The target is bL21, a protein of the large subunit of the bacterial ribosome. The binder is a nanobody (VHH) of 120 residues, numbered sequentially along the chain rather than by an antibody scheme.

Target sequence: MTESRYAVIEAQGLQYRVAKEEEHILPHMGAEPGQEVTFDRVLLIADGKGVKIGQPLVEGASVKVQVLGTERGPKIQVGVYKRRKKYRRKIGYRDTLTRVKILDIRG

Starting nanobody: QVQLQESGGGSVQAGGSLRLSCVASGSITSIGDADWYRQAPGKQRELVAGIYSNGRTEYGDFVKGRFTISRDNAKNTVYLQMDSLKPEDTAVYYCAALIRRGDLPLIYYWGHGTQVTVSS

The site on bL21 comprises a strand, formed by Gln35, Glu36, Val37, Thr38 and Phe39, and the loop residues Gln12, His28, Met29, Gly30, Ala31 and Asp40. All structures here are computed, and the effects on binding are estimates that no experiment has checked. Each mutant is made from the current lead and compared with it. The first lead is the starting nanobody, which has no reliably modelled position on the target.

## Mutant 1: R100H

R100H, in the nanobody's CDR3, gives a predicted loss. A long, positively charged side chain becomes a shorter, mostly neutral ring. Neither version settles on the target, so no contact can account for the difference, and the starting design remains the lead.

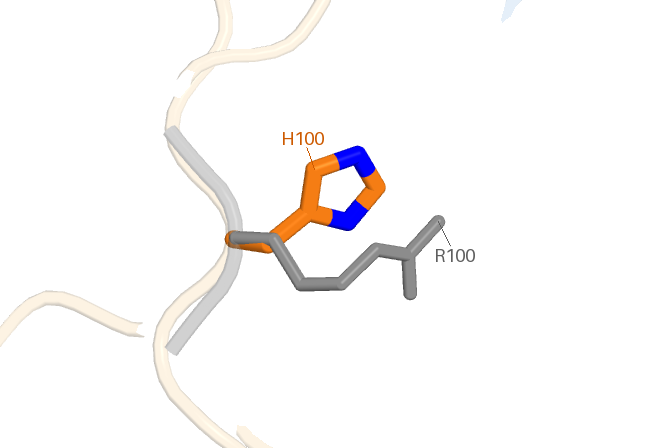
R100H, with the old binder laid onto the new pose and no target residue near enough to draw; in the close-ups, old side chains are gray, new ones orange and target residues blue. Only one of the repeated predictions is pictured each time, with dashes for its possible hydrogen bonds; the text counts only contacts that most of the models share.

## Mutant 2: L104R

Introducing L104R into CDR3 leads to a predicted loss. The substitution puts a charge in place of a hydrophobic side chain, but the placement of the nanobody is still too uncertain to show why this matters. Leu104 is retained.

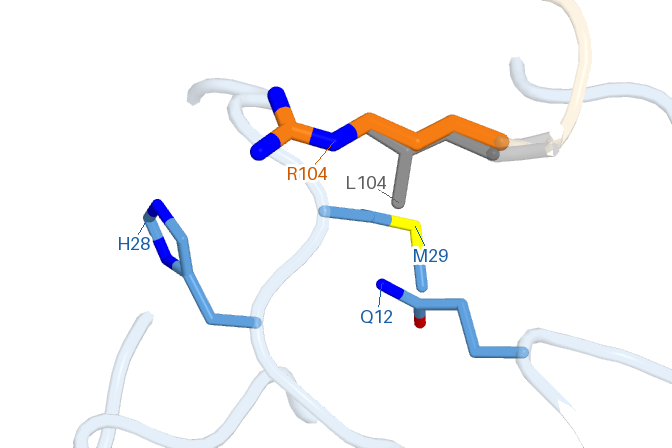
L104R, with target residues Gln12, His28 and Met29.

## Mutant 3: T29S, I99V and L106G

T29S in CDR1, combined with I99V and L106G in CDR3, produces a predicted loss. All three substitutions remove carbon from a side chain, and glycine also makes the backbone more flexible. No dependable binding mode emerges to explain the result, and none of the three is kept.

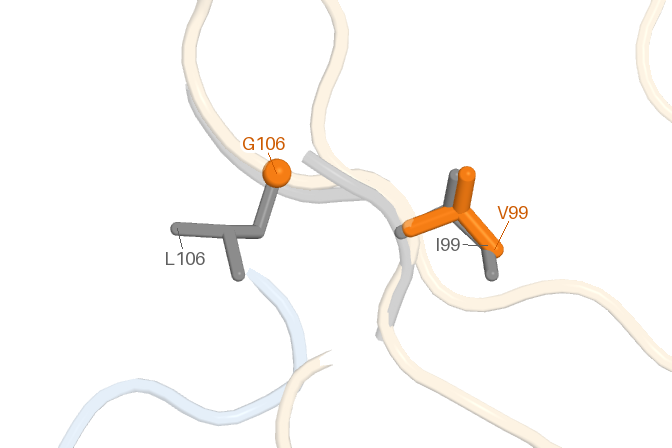
L106G and I99V, with the old binder laid onto the new pose and no target residue within drawing range.

## Mutant 4: L98D

The CDR3 substitution L98D brings a large predicted gain and becomes part of the lead. The nanobody now takes up a defined position, although Asp98 itself only grazes the target's Thr38.

The interface comes from further along CDR3. The nanobody's Leu106 and Tyr108 form main-chain hydrogen bonds with the target's Thr38 and Glu36, respectively, as neighboring strands do in a β-sheet. Its Leu104, Pro105 and Ile107 lie against the target's strand and adjacent loops. Since the direct contact of Asp98 is so marginal, its effect is probably indirect, perhaps favoring a loop shape that presents these residues.

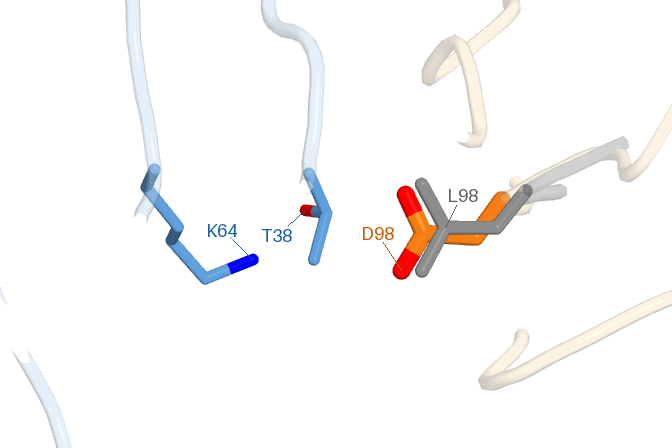
L98D, with target residues Thr38 and Lys64.

## Mutant 5: L104I, P105M and L106I

A large predicted loss follows from L104I, P105M and L106I, at consecutive CDR3 positions. In the current lead, Leu104 rests against the target's Gln12 and Met29, while Pro105 nestles among Met29, Val37 and Phe39. Leu106 bonds to the backbone of Thr38 and leans on Asp40.

The mutant no longer docks convincingly. All the replacements are hydrophobic, which suggests that shape, or the backbone restraint of proline, matters beyond hydrophobicity. Their separate effects cannot be read from this mutant, and the lead is unchanged.

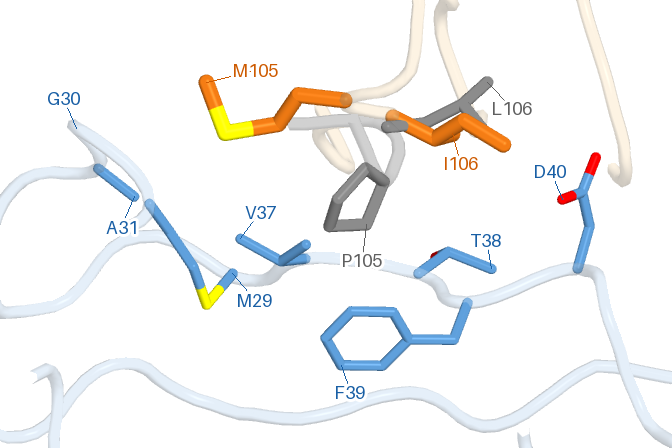
L106I and P105M, with target residues Met29, Gly30, Ala31, Val37, Thr38, Phe39 and Asp40.

## Mutant 6: I107M

I107M alone causes a large predicted loss. The lead's Ile107, in CDR3, fits against the target's Ala31 and Gln35, and with methionine the whole pose becomes uncertain. Isoleucine is compact and branched at the β-carbon, a shape that favors an extended backbone. The longer, more flexible methionine may suit both this space and the strand pairing less well. Ile107 stays.

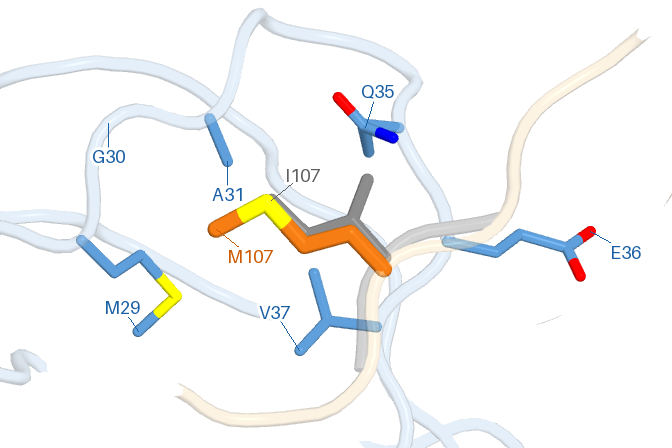
I107M, with target residues Met29, Gly30, Ala31, Gln35, Glu36 and Val37.

## Mutant 7: R101T, L106M and Y108M

Together, the CDR3 substitutions R101T, L106M and Y108M incur a large predicted loss. The lead's Arg101 donates a hydrogen bond to the backbone of the target's Met29, a reach that threonine is unlikely to match. Leu106 and Tyr108 pair with the target strand, and their side chains lie against Asp40 and Glu36, respectively.

Methionine can make the same main-chain bonds in principle, yet no reliable complex is modelled. Any of the three changes could be responsible, and all are discarded.

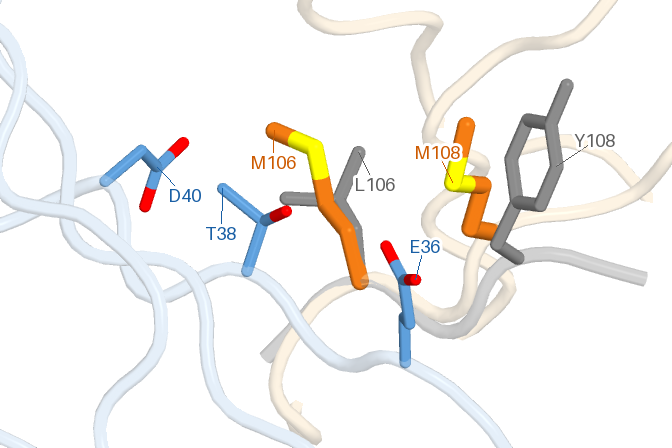
L106M and Y108M, with target residues Glu36, Thr38 and Asp40.

## Mutant 8: D103G

For D103G, in CDR3, the result is a predicted loss. Neither aspartate nor glycine makes a lasting contact with the target, so the contacts offer no explanation. Glycine may loosen the loop just ahead of the binding segment. The lead keeps Asp103.

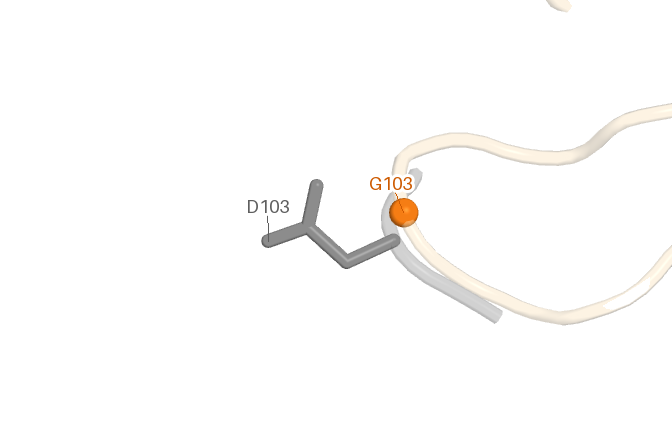
D103G, with no target residue close enough to be shown.

## Mutant 9: Y52K, R101K and I107V

Y52K in CDR2, with R101K and I107V in CDR3, yields a large predicted gain, and this mutant becomes the current lead. Position 52 has no persistent contact with the target before or after. At position 101, the hydrogen bond moves from the backbone of the target's Met29 to that of Gly30. Val107 preserves the contacts with Ala31 and Gln35 and also meets Val37, while the nanobody's Leu106 loses its contact with Asp40.

Valine retains the β-branch that methionine lacked and is smaller than isoleucine, so it may let the strands sit closer. That is an inference, since the gain belongs to the three substitutions as a group.

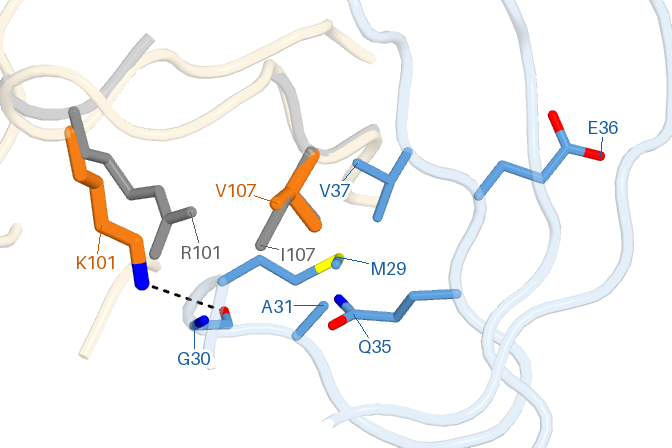
I107V and R101K, with target residues Met29, Gly30, Ala31, Gln35, Glu36 and Val37.

## Mutant 10: K101T, L106R and Y109S

Changing CDR3 by K101T, L106R and Y109S results in a large predicted loss. The nanobody shifts to a different pose. Thr101 lacks the bond that lysine makes to the target's Gly30, and Ser109 loses the light touch of tyrosine on Gly30 and Gln35. Arg106 no longer pairs with Thr38 and merely brushes the target's Tyr16. Which substitution drives the shift is unresolved, and the lead stands.

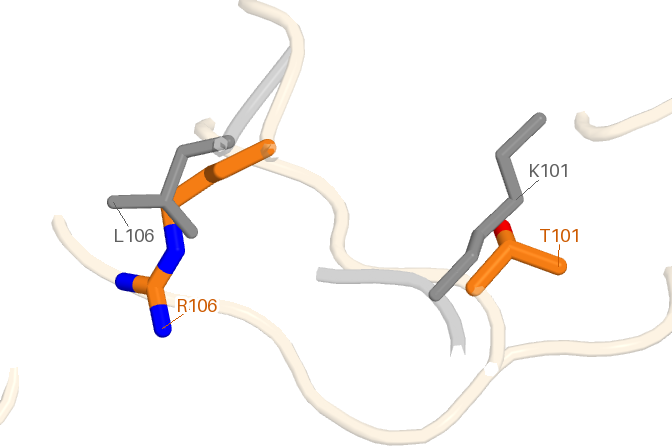
L106R and K101T, with the old binder laid onto the new pose and no target residue near enough to appear.

## Mutant 11: L106T

On its own, L106T gives a large predicted loss. The lead's Leu106 bonds to the target's Thr38 through its main chain, but with threonine the model cannot place the nanobody with confidence. A side chain can therefore matter even where the hydrogen bonding belongs to the backbone. Threonine is shorter, more polar and β-branched, and any of these differences may spoil the fit. Leucine is kept.

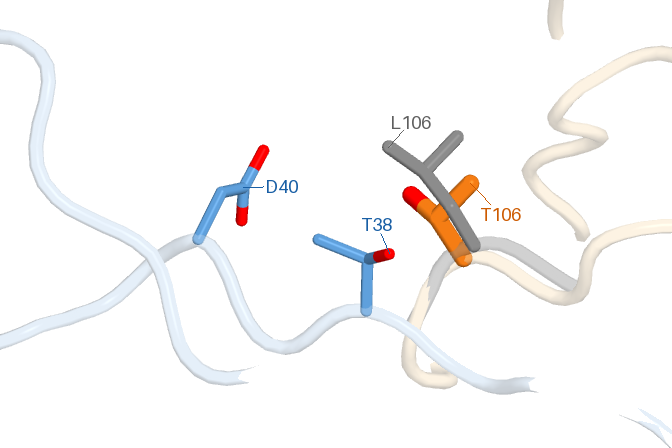
L106T, with target residues Thr38 and Asp40.

## Mutant 12: Y108N

Y108N leaves predicted binding essentially unchanged. Like tyrosine, asparagine at this CDR3 position pairs with the backbone of the target's Glu36 and lies against that residue. A further hydrogen bond, from the main chain of Asn108 to Gln35, brings no net benefit. The aromatic ring appears dispensable, but the lead continues with Tyr108.

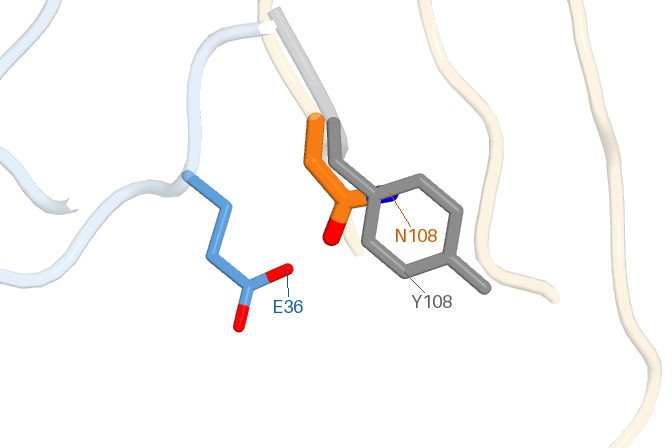
Y108N, with target residue Glu36.

## Mutant 13: L106I

The isomeric substitution L106I produces a large predicted loss. The main-chain bond to the target's Thr38 survives, so the contacts do not explain the outcome. Isoleucine matches leucine in size and is similarly hydrophobic, but branches nearer the backbone, as threonine does. With glycine, methionine and arginine also appearing only in losing combinations, the position seems to need the particular shape of leucine, which remains in the lead.

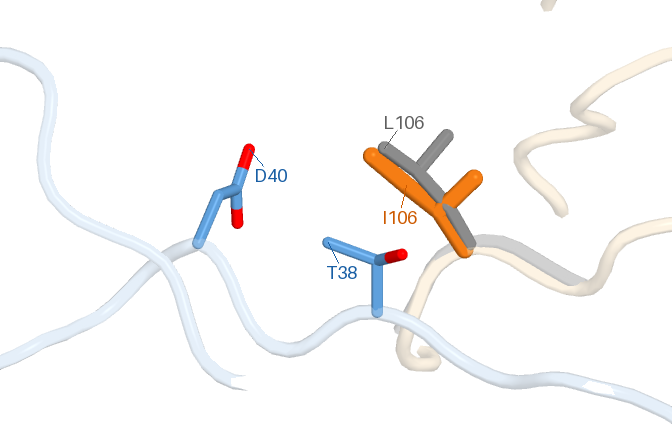
L106I, with target residues Thr38 and Asp40.

## Mutant 14: K101Y, L104Y and V107F

K101Y, L104Y and V107F place three aromatic rings in CDR3, for a large predicted loss. In the lead, Lys101 bonds to the target's Gly30, Leu104 touches Met29, and Val107 sits against Ala31, Gln35 and Val37. The mutant has no well-defined pose. Crowding at position 107 would agree with the methionine result, although either tyrosine could also contribute. None of the substitutions is adopted.

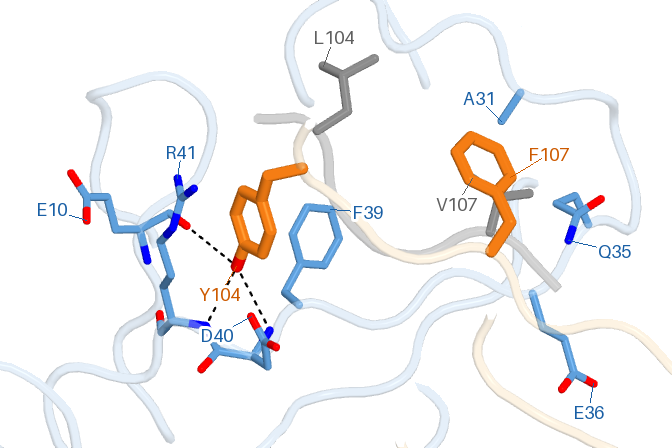
V107F and L104Y, with target residues Glu10, Ala31, Gln35, Glu36, Phe39, Asp40 and Arg41.

## Mutant 15: Y108R

With Y108R there is a predicted gain, and the mutant takes over as the current lead. Arginine keeps both the main-chain pairing and the side-chain contact with the target's Glu36. A positive charge beside this glutamate may be favorable, which would fit the indifferent result with neutral asparagine. No salt bridge is seen between them, however, so this explanation is tentative.

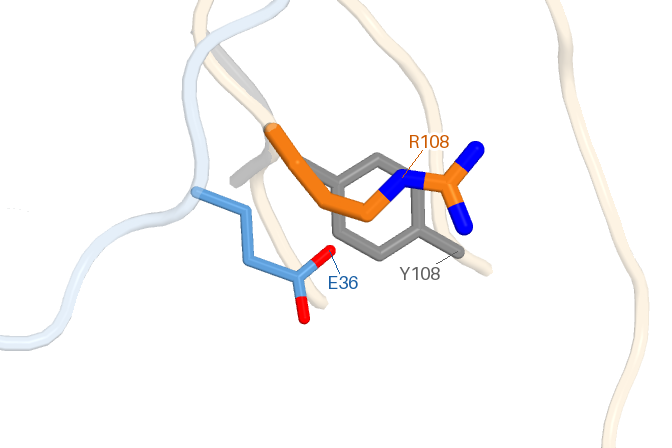
Y108R, with target residue Glu36.

## Mutant 16: R100H, R108L and Y109N

The CDR3 combination of R100H, R108L and Y109N shows a large predicted loss. The lead's Arg100 forms a salt bridge with the target's Asp40, Arg108 lies along Glu36, and Tyr109 skims Gly30 and Gln35. The mutant cannot be positioned reliably. Removing positive charge beside acidic target residues is a plausible cause, but the substitutions are not tested separately on this lead, which is retained.

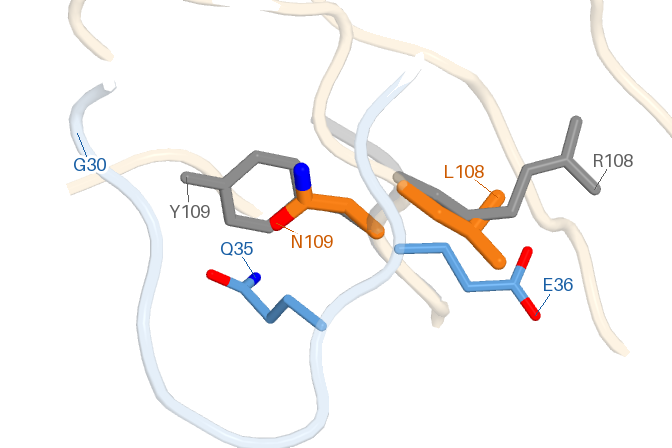
R108L and Y109N, with the mutant laid onto the earlier design's pose and target residues Gly30, Gln35 and Glu36 drawn.

## What the target favors

The best design overall is mutant 15, which carries Y52K, L98D, R101K, I107V and Y108R. It shows a large predicted gain over the start and has a confidently modelled interface.

Final nanobody: QVQLQESGGGSVQAGGSLRLSCVASGSITSIGDADWYRQAPGKQRELVAGIKSNGRTEYGDFVKGRFTISRDNAKNTVYLQMDSLKPEDTAVYYCAADIRKGDLPLVRYWGHGTQVTVSS

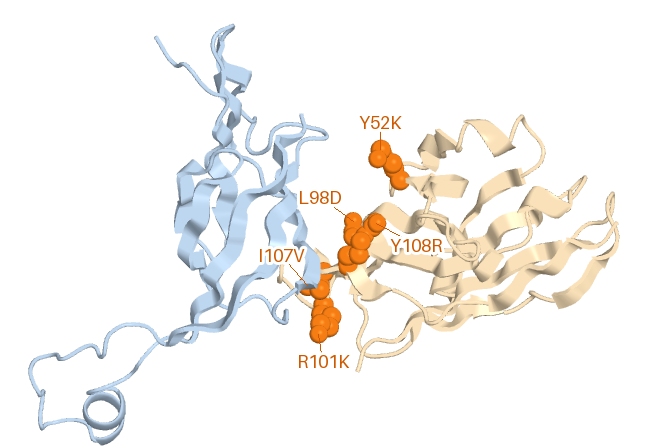
The final complex, with the target in pale blue, the binder in pale orange and side chains that differ from the start as orange spheres.

The predictions favor a CDR3 that runs alongside the target strand, with the nanobody's Leu106 and Arg108 bonded backbone to backbone with Thr38 and Glu36. Nonpolar side chains support this pairing. The nanobody's Leu104 rests on the target's Met29, and its Pro105 fits against Met29, Val37 and Phe39. Position 106 prefers leucine, which also contacts Thr38, and position 107 suits a compact, β-branched residue such as valine beside Ala31 and Gln35.

Positive charge is favored at either end of this segment, with Arg100 bridging to the target's Asp40 and Arg108 next to its Glu36. Asp98 and Asp103 are worth keeping in the nanobody despite making little or no contact. Lys52 and Lys101 come from a favorable combination, but their individual value is unknown.

The models argue against threonine or isoleucine at 106, methionine at 107 and glycine at 103. On the weaker evidence of combined substitutions, they also discourage replacing Pro105, putting aromatic bulk at 104 or 107, and removing the arginines that face the target's acidic residues.